Nanobody design against a nuclear transport factor 2 family protein

The site on this Terrabacteria group protein posed a mixed chemical problem. Proline, valine, leucine, isoleucine and tryptophan offered nonpolar surface, but they lay among charged residues that are costly to strip of water without a partner.

Target sequence: MTTEQAMKAALQHYIDGFNAGDAEAILSLFAEHATLEDPVGGPVREGRQAISEFCQRATASGAKLTLVAPITGSHSNAAAMAFIADTVRNGKRVNIQAIDVMTFDDSGKIASMRAYWGPEDLKIL

Starting nanobody: QVQLQESGGGLVQAGGSLRLSCAASGSISSNNMWTWYRQAPGKQREWVATMYFEEFLEYASSVEGRFTLSRDNAKNTVYLQMNSLKPEDTAVYYCNLVYGGTKYWGQGTQVTVSS

The predicted pose of the binder on its target:
Amino acid sequence: MTTEQAMKAALQHYIDGFNAGDAEAILSLFAEHATLEDPVGGPVREGRQAISEFCQRATASGAKLTLVAPITGSHSNAAAMAFIADTVRNGKRVNIQAIDVMTFDDSGKIASMRAYWGPEDLKIL
Amino acid sequence: QVQLQESGGGLVQAGGSLRLSCAASGSISSNNMWTWYRQAPGKQREWVATMYFEEFLEYASSVEGRFTLSRDNAKNTVYLQMNSLKPEDTAVYYCNLVYGGTKYWGQGTQVTVSS
């Protein structure tokens, strides 16, 4: 069972990886058979190849993630964060307000990630 | 309340093109997400492409550069233009619409690409 501090550190490393444009650092946080759903309701990416492709595309867009509150833990194997992503999509600068919820396996790797944001949470700048 | 109808599937030679359509019944606001999925026999359903909120497009790496999403707002229809088709693209293609917090699915359209 991973600790609350380890889970919070992993979410911070996820943010740091995006802000550094380091897709491999982000990918290394995920378990081999992890799932990634961004946004919730969209496609679910499963496994290291699919998640690697997501990380490469997302970092290539130059996304900058800024926390809007301290990272939040839980009484279980999950932690969450609220942030704003500034990025470019289809040639347009956008601001996305999102909440990521991550669960962790016993080795401290991300087992699942779900990113919550809907139509009203995306603003074209 | 919303129903989806796919069309445009069929048999085509490798290297050919097809255009799939997904038409929605009823009134749909701009706050929607359209996704194409495909499923070959004996395989898991695979994501193909998504259009968010009428503007933002994402494609699976296996189809990027060959497939293009577009829409006709007047007809509440999304199109998947499939070029440079390969036998590996053979599958039933499903349209999915997320609107108003609900997911709607079409019945699928068969695409078969012969070598």

Residues are numbered sequentially along each chain, without an antibody numbering scheme, and all mutations were in the binder. Structures and outcomes alike came from computation, with nothing measured by experiment.

Round 1. Carrying Phe56Leu, the binder formed a predicted interaction that matched that of the starting design. This CDR2 residue still packed on target Arg89, Val94 and Leu122 but lost Asn90, Lys92 and Ile124, while binder Tyr52 gained target Trp117. The aromatic ring seemed dispensable, but the mutation was not kept.

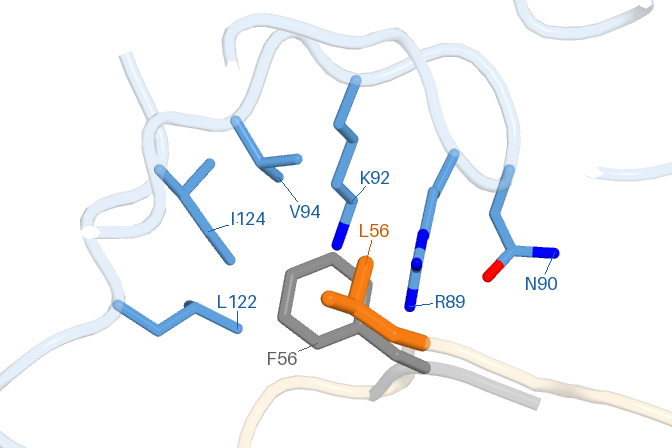
Phe56Leu near target Arg89, Val94, Leu122 and Ile124, with the old side chain gray, the new one orange and target residues blue. Here and below, any dashes link polar atoms that lie close in one sampled model; the description keeps to bonds found in a majority of the models.

Round 2. With Met33Glu + Thr50Ala + Phe56Arg + Tyr59Val, the binder was predicted to bind far less tightly. No reliable pose emerged. Charges replaced Met33, which had lain on target Pro39 and Gly42, and the well-packed Phe56. Burying them may have been costly, though no mutation was isolated.

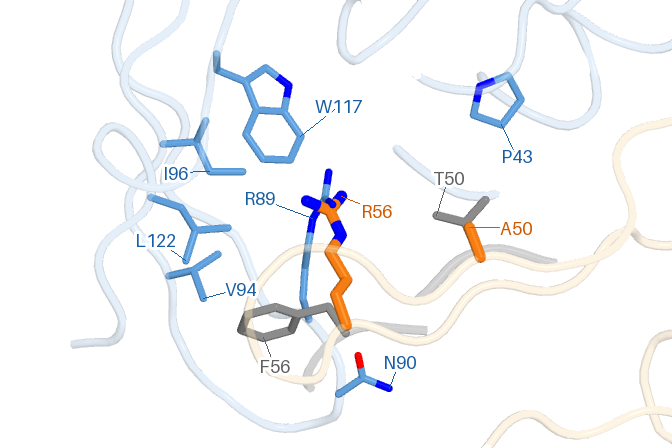
Phe56Arg + Thr50Ala laid onto the earlier pose, near target Pro43, Arg89, Val94 and Leu122.

Round 3. The Met33Glu + Tyr52Asn + Phe53Val + Glu58Asp variant bound far worse in the model, which could not place it with confidence. Binder Met33 and Tyr52 had both covered target Pro39, and Phe53 had met Trp117, Pro119 and Leu122. Losing so much nonpolar contact at once was a plausible cause.

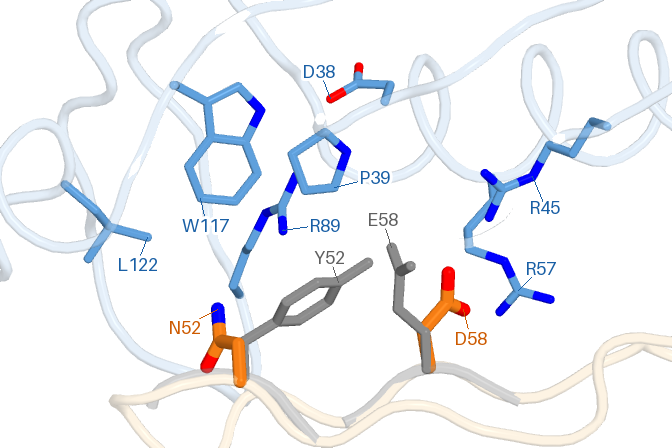
Glu58Asp + Tyr52Asn laid onto the earlier pose, near target Pro39, Arg45 and Trp117.

Round 4. Phe53Ala + Glu54Leu + Glu55Asp + Leu57Thr gave a stronger predicted interaction than the starting design and became the best design so far. Leu54 packed on target Leu122 and Ile124, where the glutamate had made no lasting contact. Ala53 retained only target Pro119, while binder Tyr52 reached Trp117. Asp55 gave up the salt bridge to target Lys92, and Thr57 hydrogen-bonded to target Asn90, as the leucine backbone had. In the framework, Tyr37 gained target Pro43 and Trp47 gained target Arg57. The new packing may have outweighed the losses, but credit belonged to the set.

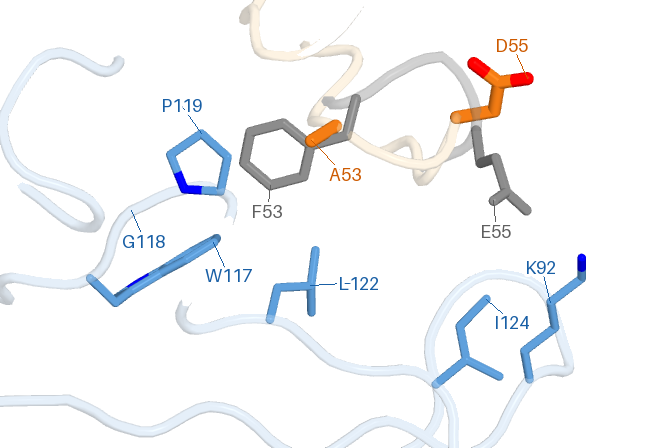
Phe53Ala + Glu55Asp near target Lys92, Trp117, Pro119 and Leu122.

Round 5. With Glu58Asp, the binder was expected to bind about as tightly as the best design so far, so Glu58 stayed. The shorter acid kept the salt bridge to target Arg45 and exchanged target Arg89 for Arg57. These neighbouring arginines apparently accommodated either length.

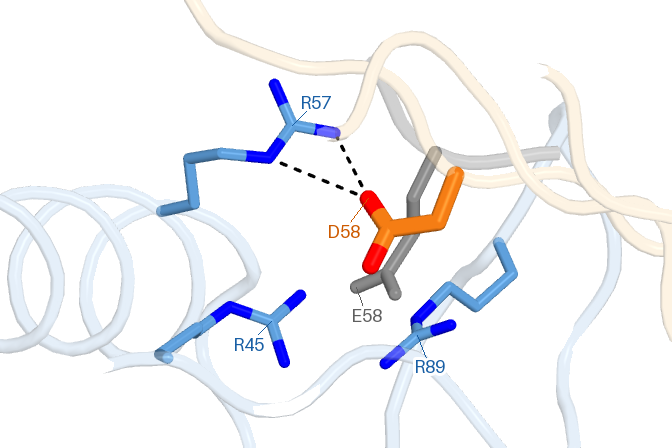
Glu58Asp near target Arg45, Arg57 and Arg89.

Round 6. The Asn31Leu variant was predicted to bind better and was carried forward. Both the old and new CDR1 side chains packed on target Pro119, but leucine probably suited its nonpolar ring better than an amide did. Elsewhere, binder Ser61 gained packing on target Glu53, and Tyr37 lost target Pro43.

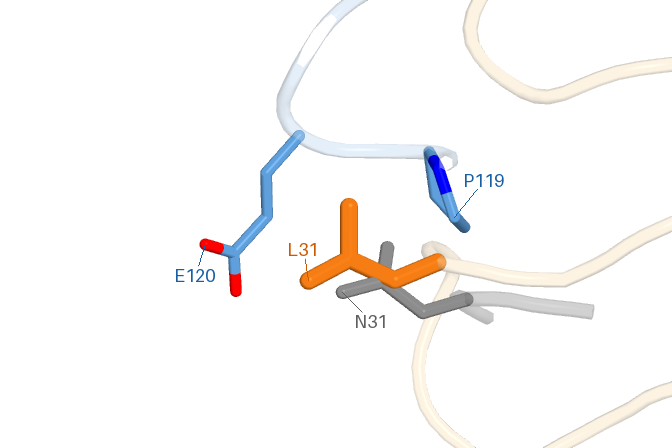
Asn31Leu near target Pro119 and Glu120.

Round 7. Carrying Tyr52Lys + Leu54Val + Asp55Ile + Thr57Arg, the binder formed a far weaker computed interaction than the best design so far. Its pose was uncertain. Lysine replaced a ring that had packed on target Pro39 and Trp117, and valine shortened the side chain at target Leu122, Lys123 and Ile124. Added positive charge may also have clashed with the site's arginines and lysines.

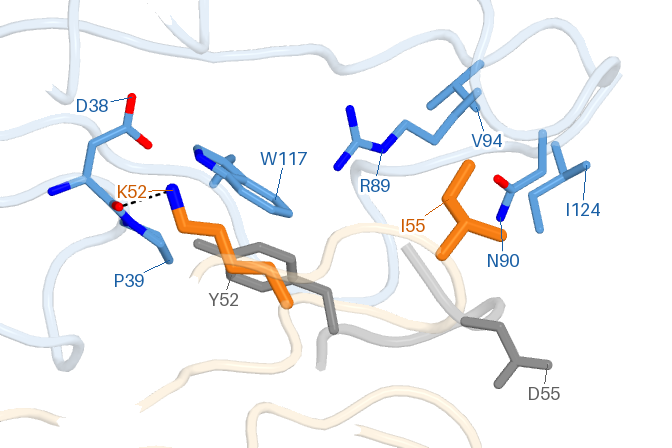
Tyr52Lys + Asp55Ile near target Pro39, Asn90 and Trp117.

Round 8. With Tyr52Ala + Ala53Pro + Leu54Ile + Tyr59Phe, predicted binding was far less tight, and no dependable pose was found. Alanine removed the ring that had met target Pro39 and Trp117, and proline may have distorted CDR2 beside target Pro119. Their effects could not be separated from the milder substitutions.

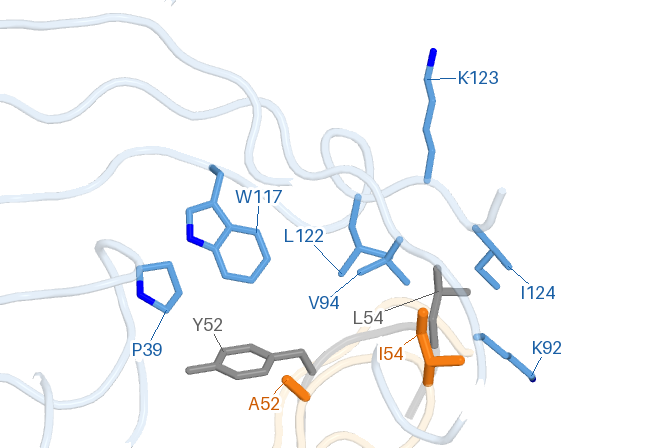
Leu54Ile + Tyr52Ala near target Pro39, Trp117, Leu122 and Ile124.

Round 9. The Leu54Trp variant bound worse in the model. Tryptophan hydrogen-bonded to the backbone of target Pro119 but lost leucine's packing on Leu122, Lys123 and Ile124, although binder Phe56 picked up Ile124. The large, flat ring apparently fitted this strand poorly.

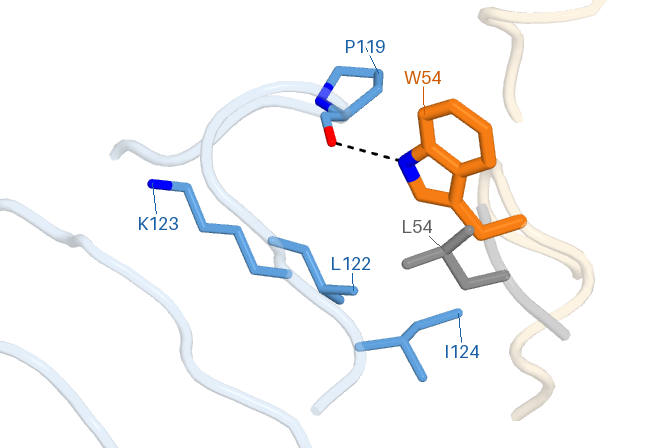
Leu54Trp near target Pro119, Leu122, Lys123 and Ile124.

Round 10. Met33Val + Thr50Ala + Tyr52Arg + Leu54Gly left the predicted interaction far weaker than that of the best design so far, with no trustworthy pose. Together they altered the side chains covering target Pro39, Trp117 and the Leu122 to Ile124 strand, probably removing too much packing.

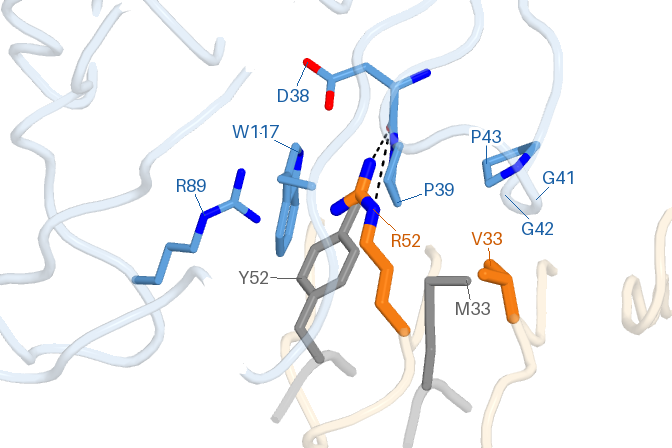
Tyr52Arg + Met33Val near target Pro39, Gly42 and Trp117.

Round 11. With Leu54Gly alone, the binder was predicted to bind less tightly. Glycine only grazed target Ile124, leaving Leu122 and Lys123 without leucine's packing. A new salt bridge from binder Glu58 to target Arg57 did not compensate, which suggested that the leucine side chain mattered.

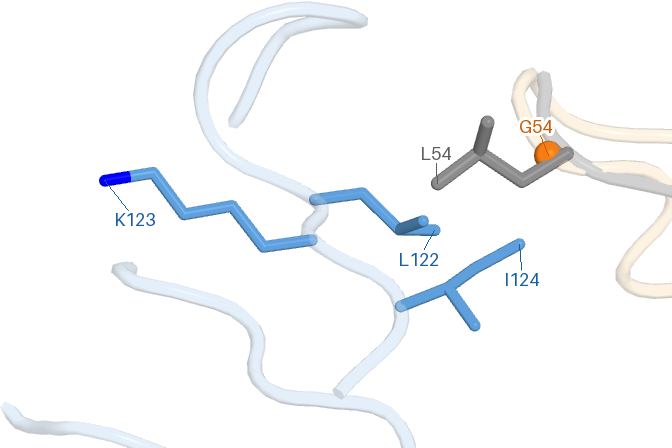
Leu54Gly near target Leu122, Lys123 and Ile124.

Round 12. The Met33Arg variant was computed to bind far worse and had no credible pose. Methionine, in CDR1, had rested on Pro39 and Gly42 of a target loop. That surface probably could not accommodate a bulky charge, which also fitted the outcomes of the variants containing Met33Glu.

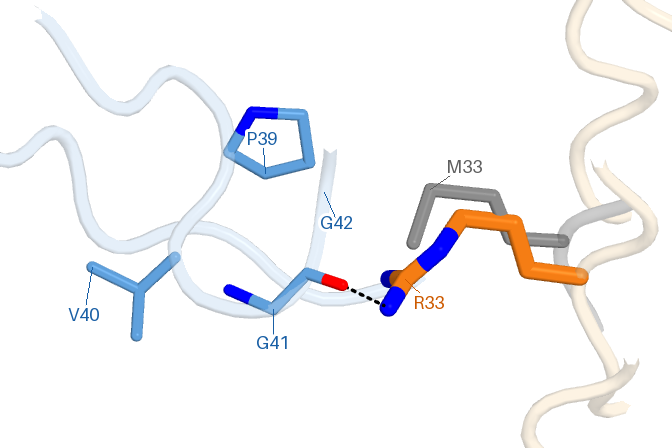
Met33Arg near target Pro39, Val40, Gly41 and Gly42.

Round 13. Carrying Tyr59Glu, the binder formed a predicted interaction on a par with the best design so far, which stayed unchanged. Tyrosine and glutamate each only brushed target Arg57. No salt bridge formed, so the position seemed peripheral.

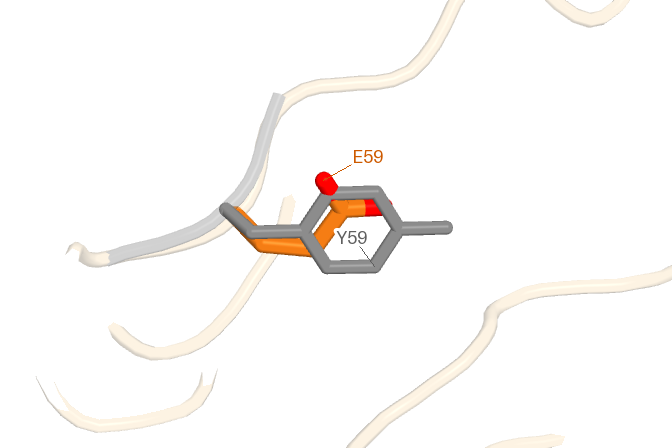
Tyr59Glu, with no target residue close enough to be drawn.

Round 14. With Leu54Ser, the binder was expected to bind far less tightly. Serine scarcely reached target Leu122 and lost Lys123 and Ile124, though binder Phe56 again took up Ile124. A small polar group seemed a poor substitute for leucine, but the contacts did not explain why it fared worse than glycine.

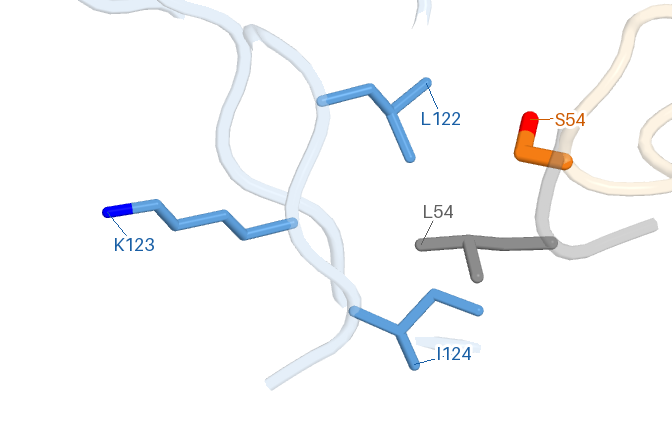
Leu54Ser near target Leu122, Lys123 and Ile124.

Round 15. The Phe56Ile variant was predicted to bind better and became the best design so far. In this background phenylalanine had packed only on target Arg89 and Leu122, and isoleucine added Val94 and Ile124. Binder Tyr37 regained target Pro43, and Glu58 paired with target Arg57. Isoleucine's branching may have fitted between the strands better than a ring. Leucine had brought no gain here, though among different neighbours.

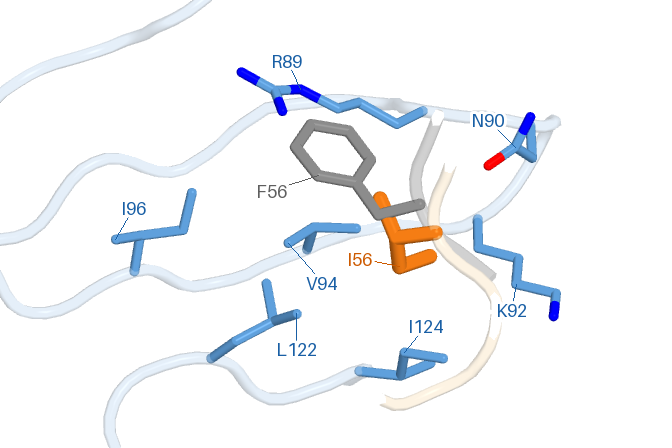
Phe56Ile near target Arg89, Val94, Leu122 and Ile124.

Round 16. Ile56Trp gave a weaker modelled interaction than the best design so far. Tryptophan kept target Arg89 and Leu122 but traded Val94 and Ile124 for Ile96 and Trp117. The backbone hydrogen bond to target Asn90 moved from binder Thr57 to Asp55, suggesting that the bulk displaced the loop.

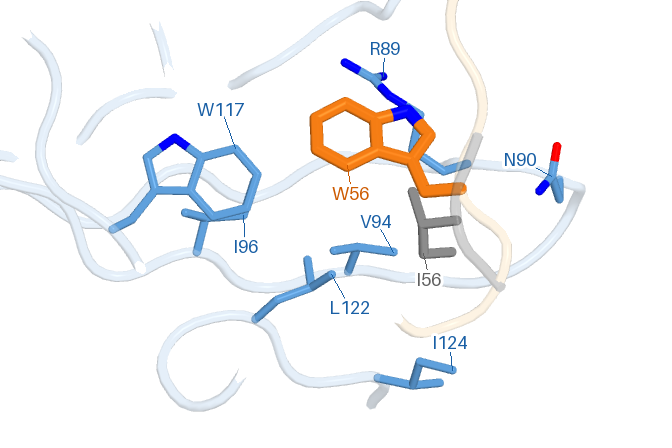
Ile56Trp near target Arg89, Val94, Ile96, Trp117 and Leu122.

The best design overall came from round 15 and carried Asn31Leu + Phe53Ala + Glu54Leu + Glu55Asp + Phe56Ile + Leu57Thr. It was predicted to bind far better than the starting design, with moderate confidence in its interface.

Final nanobody: QVQLQESGGGLVQAGGSLRLSCAASGSISSLNMWTWYRQAPGKQREWVATMYALDITEYASSVEGRFTLSRDNAKNTVYLQMNSLKPEDTAVYYCNLVYGGTKYWGQGTQVTVSS

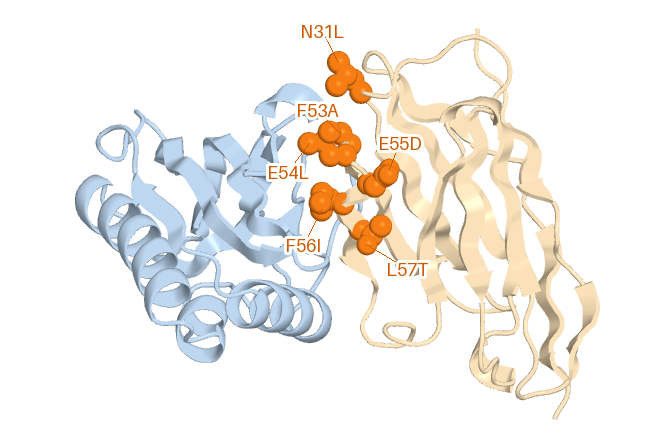
The final complex, with the target pale blue, the binder pale orange and side chains differing from the start as orange spheres.

The predictions favored medium-sized aliphatic side chains on the binder: Leu54 against target Lys123 and Ile124, Ile56 against Arg89, Val94, Leu122 and Ile124, and Leu31 against Pro119. They also favored keeping binder Met33 and Tyr52 over target Pro39, although Tyr52 was only ever changed in combination. Around this packing, binder Thr57 hydrogen-bonded to target Asn90, either acid at binder position 58 paired with target arginines, and position 59 tolerated glutamate. The changes to avoid, as modelled, were a charge at binder position 33, glycine or serine at 54, and tryptophan at 54 or 56.